Designing a nanobody against endoribonuclease YbeY

The target is the bacterial endoribonuclease YbeY: MLKINFNKRVKCSWTSGRIKKVFNIISSRIKISGELEINIVGEKEIKDLNFRYRKKNKVTDVLSFAWQEDSVVKTKNLGQIYICYPQIERQAKEFKVLVEEEFVRMLTHGFLHIIGYNHEKNKDAKKMFKIQEEVVGEVFKN

The starting nanobody, numbered sequentially rather than by an antibody scheme, is: QVQLVETGGGLVQPGGSLRLSCTASGFTLSIYRITWYRQAPGKQRELVAVINDSGNKTNYTDSVRGRFTISRDNTKNMVYLQMNSLKPEDTAVYYCNVYPSGSWGQGTQVTVSS

Co-folded model of the target and the binder:
Amino acid sequence: MLKINFNKRVKCSWTSGRIKKVFNIISSRIKISGELEINIVGEKEIKDLNFRYRKKNKVTDVLSFAWQEDSVVKTKNLGQIYICYPQIERQAKEFKVLVEEEFVRMLTHGFLHIIGYNHEKNKDAKKMFKIQEEVVGEVFKN
Amino acid sequence: QVQLVETGGGLVQPGGSLRLSCTASGFTLSIYRITWYRQAPGKQRELVAVINDSGNKTNYTDSVRGRFTISRDNTKNMVYLQMNSLKPEDTAVYYCNVYPSGSWGQGTQVTVSS
């Protein structure tokens, strides 16, 4: 069971309940448990984080910080995801998709990185992006 | 990271046409959303066109809309930028990249000059 800690520092329509519905769909495909922190932030905050932890002085859409389990701590903390909502809005406009669709895409992308997916090799990228787009499709299929 | 290679630039007169090509070695482009950017001397890199993974959704910056066409052939692992009715202000180095990010290549120079 995933436990979601949700923090919103910019104005947007996302709520803890909407986030939990997305993770119910993700959990039907990927069996994982633990605690996950999700932060919706603005451009200044994500640019500062990107510079501090990635040495890139620019805005980005999502940052994921996976947390390795400390041998002294028995709780499973998976890590933190930071999503820049203004950047998601721009990406959605550029690619002519709904903002909510692009948000779910980037949230899923960030989560897959937390649990060990990557896109460094072609095989790994194909696997990761397949799961990502299946989740997006299911969330908006009703 | 995926790095793309751009070809097809050159010198053309105003009103002329060029077709730029974009490909990658060892990566299947059909899973990626692709962008074209350009950078003129002394200016910031700017978005020109985007295309989604299947190729059925595209978008353009206003200054090129109606003159440029982005397309893809996933069976050939290629993305293209057809540039028609070229103007001197289109002079720039053109780059393709995967969205949201990949490594920038060297780009291909387009020069529109009489």

Nothing here has been tested at the bench; all structures and all effects on binding are a model's predictions.

The first candidate carries I31L, in CDR1, and underperforms the starting design in silico. Leucine lies against the same target helix as isoleucine did, touching A125, K126 and F129. The differences appear around it. The binder's F27 loses its packing on target K121 and N122, while binder Y32 gains a hydrogen bond to the backbone of target H119, and binder V50 and P100 reach target E94 and H109. Moving a branch in the side chain seems to shift its neighbours, though these mixed changes do not clearly explain the decline. The starting design remains the current lead.

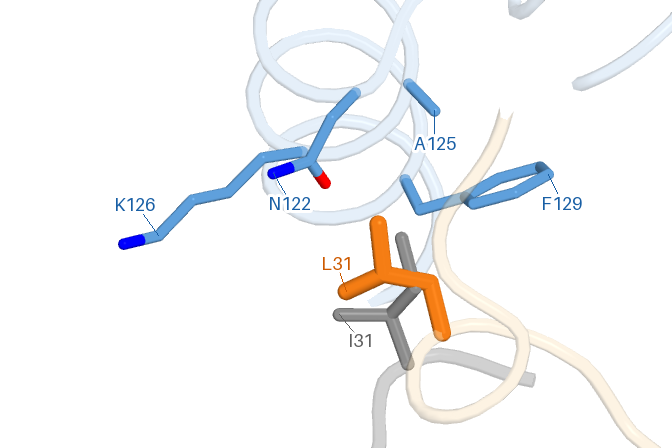
I31L beside target N122, A125, K126 and F129, with the old side chain in gray, the new one in orange and target residues in blue. The close-ups each come from a single predicted structure, whose polar contacts are dashed; the description keeps to bonds found in a majority of the models.

R33H, also in CDR1, underperforms the current lead by a wide margin in silico. The arginine rests on target F95 and forms a salt bridge with target E102, despite the positive charge of target R105 nearby. With histidine, the model cannot place the binder reliably. Histidine is shorter and mostly neutral, so it probably cannot sustain the salt bridge. The edit is dropped.

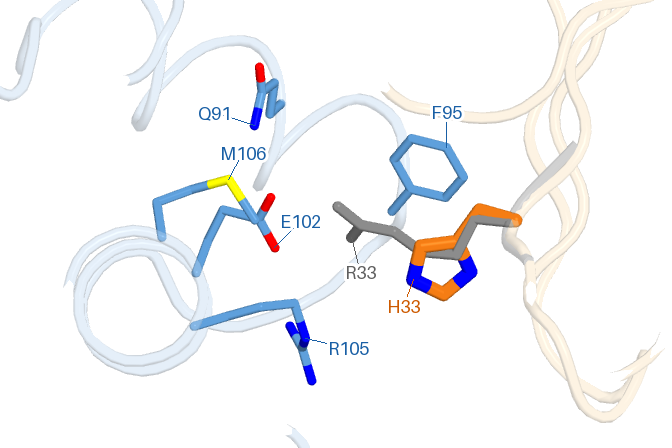
R33H, laid onto the earlier design's pose, near target F95, E102 and R105.

The next candidate, I31T+R33F+V50I+Y99H, falls far below the current lead in silico and has no dependable docking position. It alters the binder's contact with target F129 at position 31, along with R33, V50 in CDR2 and Y99 in CDR3, all of which touch target F95. Phenylalanine at 33 cannot form the salt bridge to target E102, which makes it a plausible cause, but the effects of the edits cannot be separated.

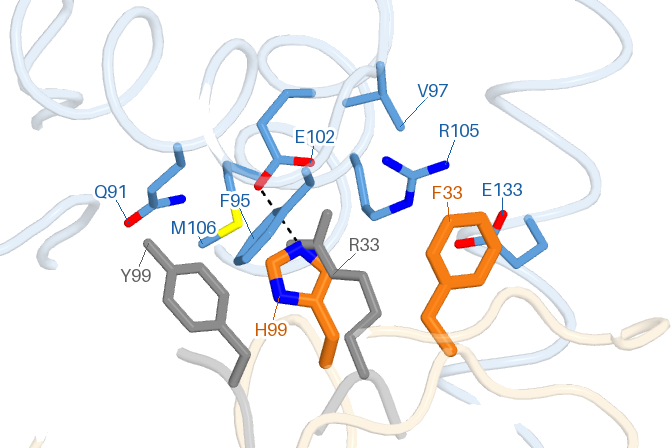
Y99H and R33F with target Q91, F95, E102 and R105.

With Y99M alone, the binder underperforms heavily in silico. The tyrosine packs against target Q91 and F95, and the methionine variant yields no trustworthy complex. Methionine is hydrophobic but flexible, with neither a flat ring nor a hydroxyl. The result suggests that this partly polar site needs more than a greasy side chain. Y99 stays.

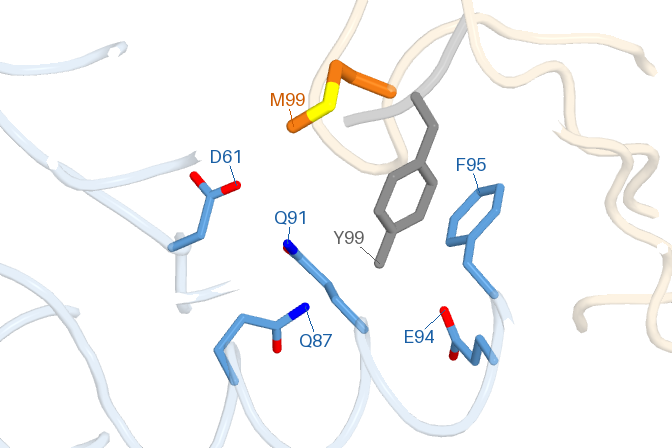
Y99M, laid onto the earlier design's pose, near target D61, Q91, E94 and F95.

I31F+I34M+D53R+Y99N also underperforms greatly in silico, leaving the binding geometry uncertain. In the current lead, I34 and D53 have no steady contact with the target, whereas I31 packs on target A125, K126 and F129, and Y99 on target Q91 and F95. Enlarging 31 or shrinking 99 could disturb that fit, but the result convicts no single edit. None is kept.

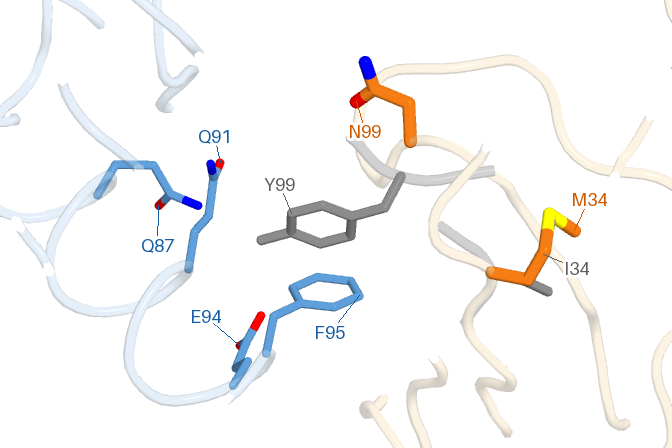
Y99N and I34M, laid onto the earlier design's pose, with target Q87, Q91, E94 and F95.

For I31P+R33L+I51L+Y99D, the outcome in silico is far poorer than the current lead, and no convincing complex emerges. The binder's I51 only grazes target F95, so the other edits are the likelier causes. Proline constrains the CDR1 backbone, leucine at 33 removes the charge that pairs with target E102, and aspartate at 99 would put a negative charge near target E94.

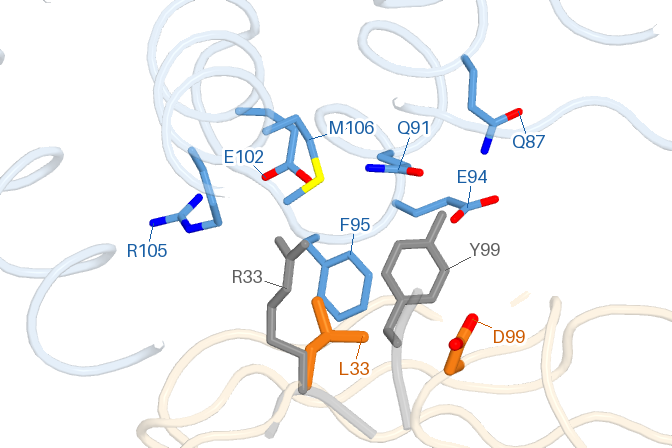
Y99D and R33L, laid onto the earlier design's pose, near target Q91, E94, F95 and E102.

T58P, in CDR2, underperforms in silico. The threonine hydrogen-bonds to target K96 through its backbone, and the proline variant cannot be positioned with confidence. Proline has no backbone NH and allows few backbone angles, so it may distort the stretch of the binder that runs past target K96. A residue that binds through its backbone is not necessarily free to change, and T58 is retained.

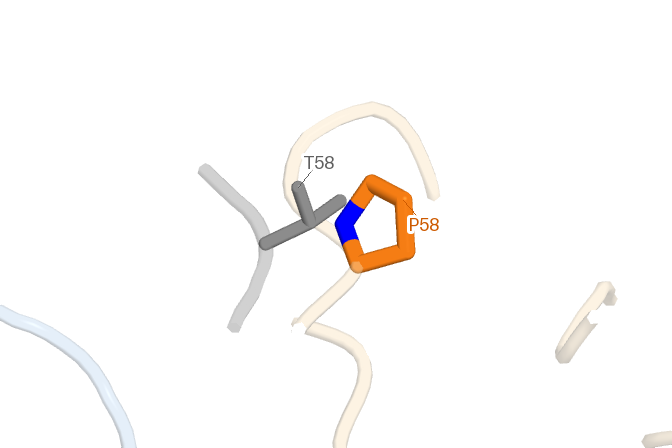
T58P, with no target residue close enough to be drawn.

The candidate with V50M underperforms severely in silico. Valine sits against target F95, and with methionine the model no longer settles on a complex. Both are hydrophobic, so size is the likely problem: binder R33 and Y99 also gather around this phenylalanine, and a longer side chain may crowd them.

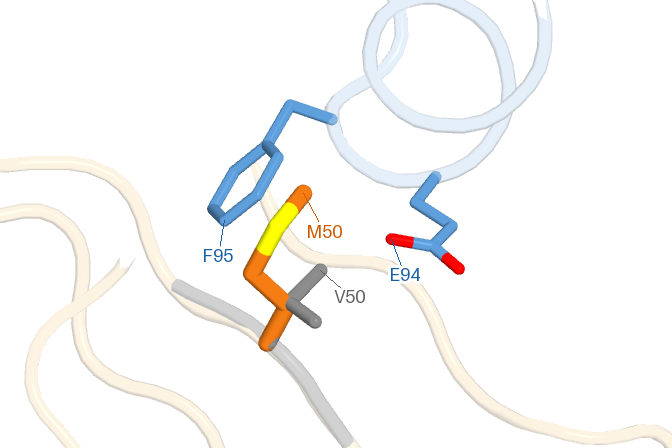
V50M, laid onto the earlier design's pose, beside target E94 and F95.

D53R, in CDR2, outperforms the current lead in silico. The aspartate had no lasting contact with the target, while the arginine packs against target E133 and forms a salt bridge with it. A short, negative side chain has become a long, positive one within reach of a glutamate, which readily accounts for the predicted gain. This edit was also part of a failed combination earlier, a reminder that a group's result says little about each member. The D53R variant becomes the current lead.

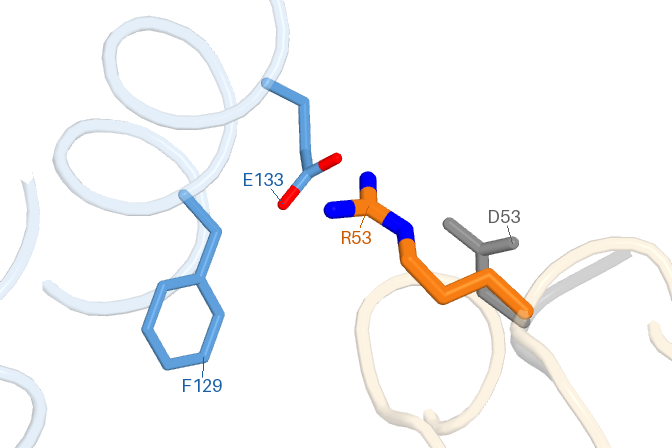
D53R with target F129 and E133.

I31L, now made alongside R53, underperforms the current lead sharply in silico. Leucine again keeps the contacts with target A125, K126 and F129, and binder F27 again loses target K121 and N122. Binder V50 picks up target E94, and binder P100 picks up target H109 and F129. The contacts do not explain the size of the drop, but they show that more touching residues need not mean better predicted binding. The edit is not kept.

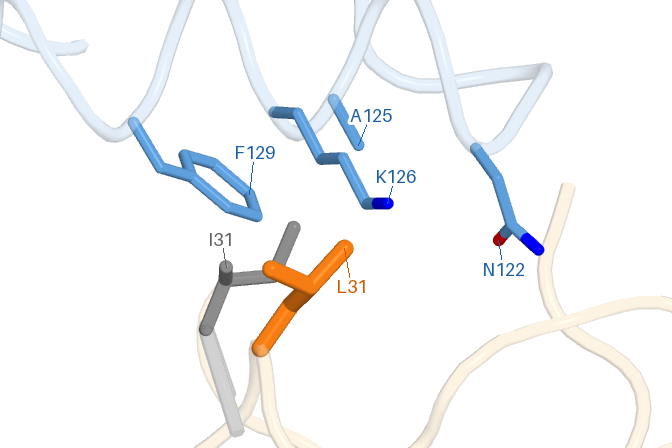
I31L near target N122, A125, K126 and F129.

The combination I31L+V50A+Y99H outperforms the current lead by a large margin in silico. L31 keeps the same partners as isoleucine, and A50 still touches target F95. The clearest change is at 99. Tyrosine packed on target Q91 and F95 and, in the current lead, hydrogen-bonded to target E94. Histidine keeps that packing, adds target M106, and hydrogen-bonds to target D61 and Q91 instead. Elsewhere, binder Y37 takes up a hydrogen bond to target E94, binder T35 meets target F95, and binder K57 meets target K96. Binder F27 loses target E120 and K121, and binder R53 loses its packing on target E133 but keeps the salt bridge.

Smaller side chains at 50 and 99 may let the binder settle more closely around target F95, with histidine's ring nitrogens suiting the polar groups nearby. No edit can be credited alone, and the leucine that hurt by itself is evidently acceptable in this company. All three are carried into the new current lead.

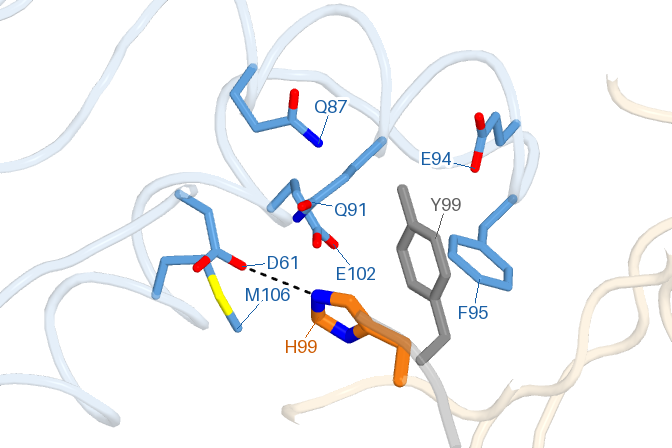
Y99H among target D61, Q91, E94, F95 and M106.

L31Y+I51L+N59Q+S101Y underperforms drastically in silico, with no reliable placement on the target. The binder's N59 hydrogen-bonds to the backbone of target K93 and E94 and packs on target K96; glutamine's extra carbon could spoil that geometry. Tyrosines also add bulk at 31, against target A125, K126 and F129, and at 101, where serine only brushes target H109 and H119. Together with the conservative change at 51, these leave the cause unresolved, and the current lead stands.

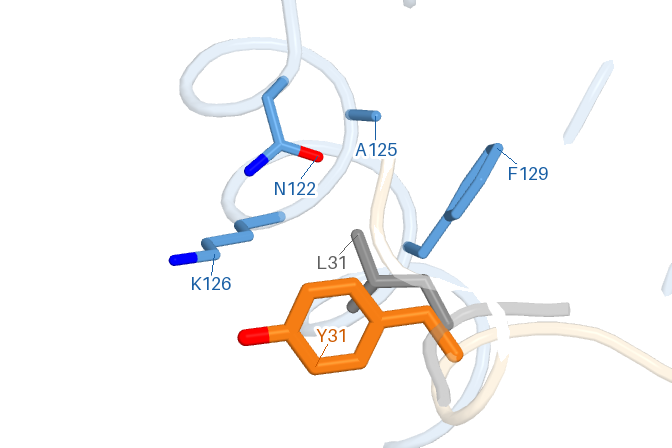
L31Y, laid onto the earlier design's pose, near target N122, A125, K126 and F129.

In silico, L31Y+R53K+P100L ends up far behind the current lead, and its binding mode is unresolved. Besides enlarging 31, it replaces the arginine paired with target E133 and the CDR3 proline that packs on target H109 and F129. Lysine keeps the charge but has less reach, and leucine gives up proline's rigidity. L31Y is common to this candidate and the previous one, which makes it suspect without isolating it.

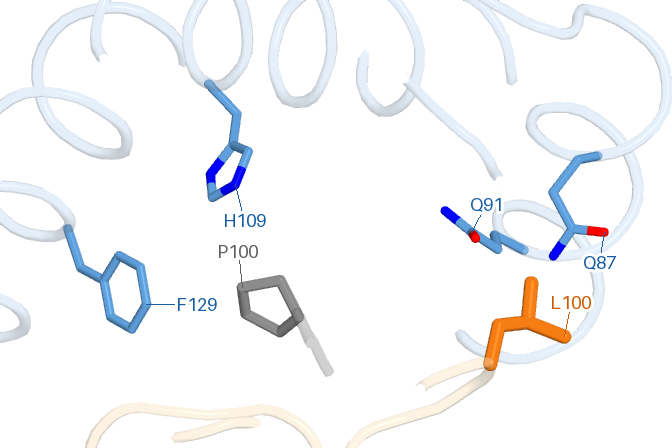
P100L, laid onto the earlier design's pose, with target Q87, Q91, H109 and F129.

F27N+I34M+T35W+S101G outperforms the current lead in silico. Positions 27, 34 and 101 make only glancing contact before and after. At 35, in CDR1, threonine packed on target F95; tryptophan does so too and also hydrogen-bonds to target E94. An indole suits such a spot, offering a broad face to the phenylalanine and an NH to the glutamate. Binder G26 and T58 gain backbone hydrogen bonds to target N122 and K96, respectively, while binder Y37 loses its bond to target E94 and binder H99 its packing on target Q91. W35 is a plausible contributor, though it is not tested alone. The whole set goes forward as the current lead.

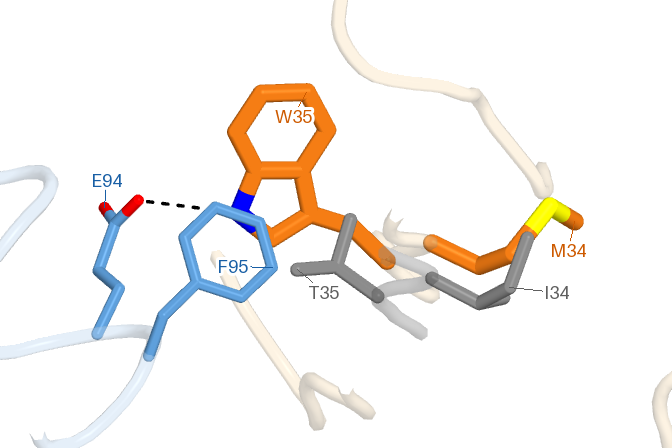
T35W and I34M beside target E94 and F95.

The candidate R33K+T58S+P100V underperforms by a long way in silico, and the model finds no secure arrangement for it. The edits look mild, but they affect the salt bridge to target E102, the backbone bond to target K96, and the proline lying on target H109, H119 and F129. Lysine may not reproduce arginine's reach or its flat contact with target F95, and valine may loosen CDR3. Neither explanation is isolated, and the edits are discarded.

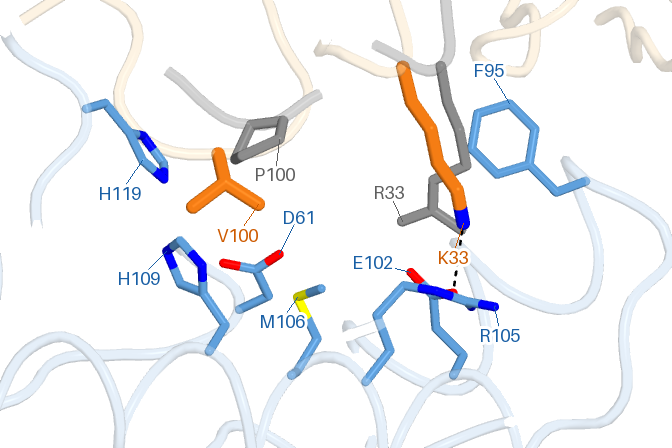
P100V and R33K, laid onto the earlier design's pose, near target F95, E102, H109 and H119.

L31F+W35T+H99N underperforms the current lead in silico. F31 keeps leucine's contacts and adds target N122, so an aromatic ring can fit here. T35 still touches target F95 but gives up the hydrogen bond to target E94, which binder Y37 resumes. N99 hydrogen-bonds to target Q91 and packs on target F95, but lacks histidine's bond to target D61 and its packing on target M106. The decline is consistent with W35 and H99 being useful, without showing which matters more. The current lead is unchanged.

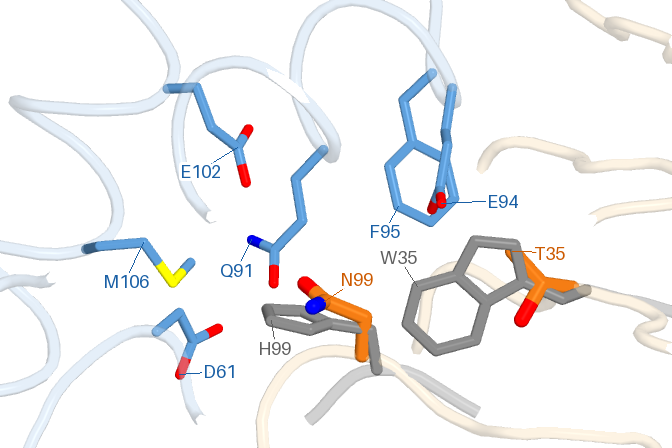
H99N and W35T with target D61, Q91, E94, F95 and M106.

K57R, in CDR2, roughly matches the current lead in silico. Lysine packs on target K96 and hydrogen-bonds to its backbone, whereas arginine keeps only the packing. Binder T58 also loses its backbone bond to target K96, while binder Y37 gains a bond to target E94. These changes may offset one another, or the bonds may individually matter little. With no advantage shown, K57 stays.

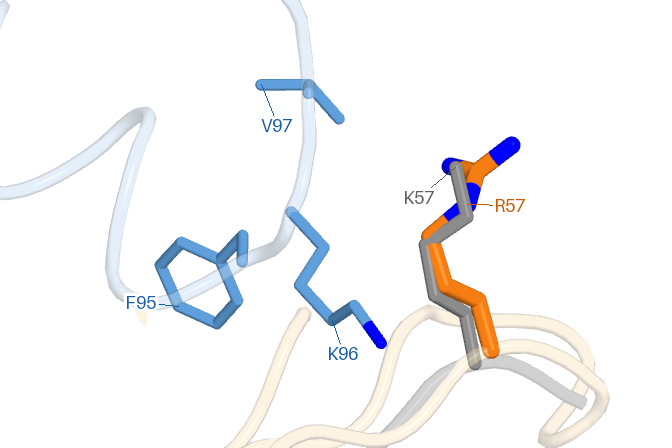
K57R next to target F95, K96 and V97.

The best design overall carries F27N+I31L+I34M+T35W+V50A+D53R+Y99H+S101G. It far outperforms the starting nanobody in silico, and its interface is predicted with confidence. Its sequence is: QVQLVETGGGLVQPGGSLRLSCTASGNTLSLYRMWWYRQAPGKQRELVAAINRSGNKTNYTDSVRGRFTISRDNTKNMVYLQMNSLKPEDTAVYYCNVHPGGSWGQGTQVTVSS

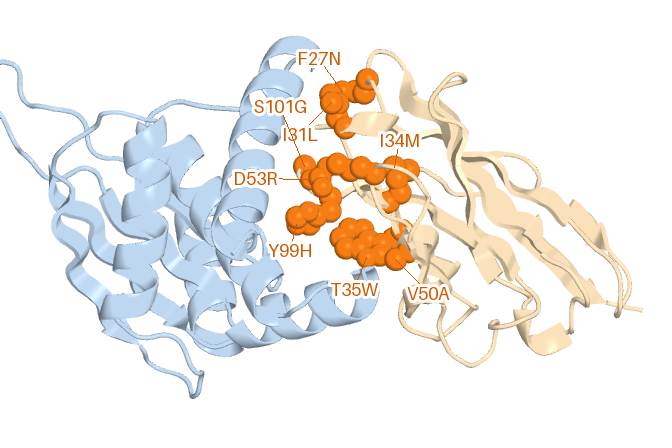
The whole final complex, with the target in pale blue, the binder in pale orange and side chains that differ from the start as orange spheres.

The predictions favor a binder built around target F95 and the acidic residues near it. Binder position 33 wants arginine, resting on F95 and pairing with target E102; every candidate that replaces it fares far worse. Position 50 suits a small side chain, valine or alanine, rather than methionine. Tryptophan at 35 covers target F95 while bonding to E94, and histidine at 99 reaches target D61 and M106, although both are supported only in combination with other edits. Methionine at 99 is disfavored.

Around this centre, the predictions favor arginine at binder position 53 to meet target E133, the one gain traced to a single edit. Position 31 suits an aliphatic side chain against target A125, K126 and F129, with the choice of isoleucine or leucine depending on the other edits. It appears prudent to keep binder P100 against target H109, H119 and F129, binder G26 and T28 bonded to target N122, and binder N59 bonded to the backbone of target K93 and E94. Beside target K96, binder position 57 accepts lysine or arginine, while proline at 58 is best avoided.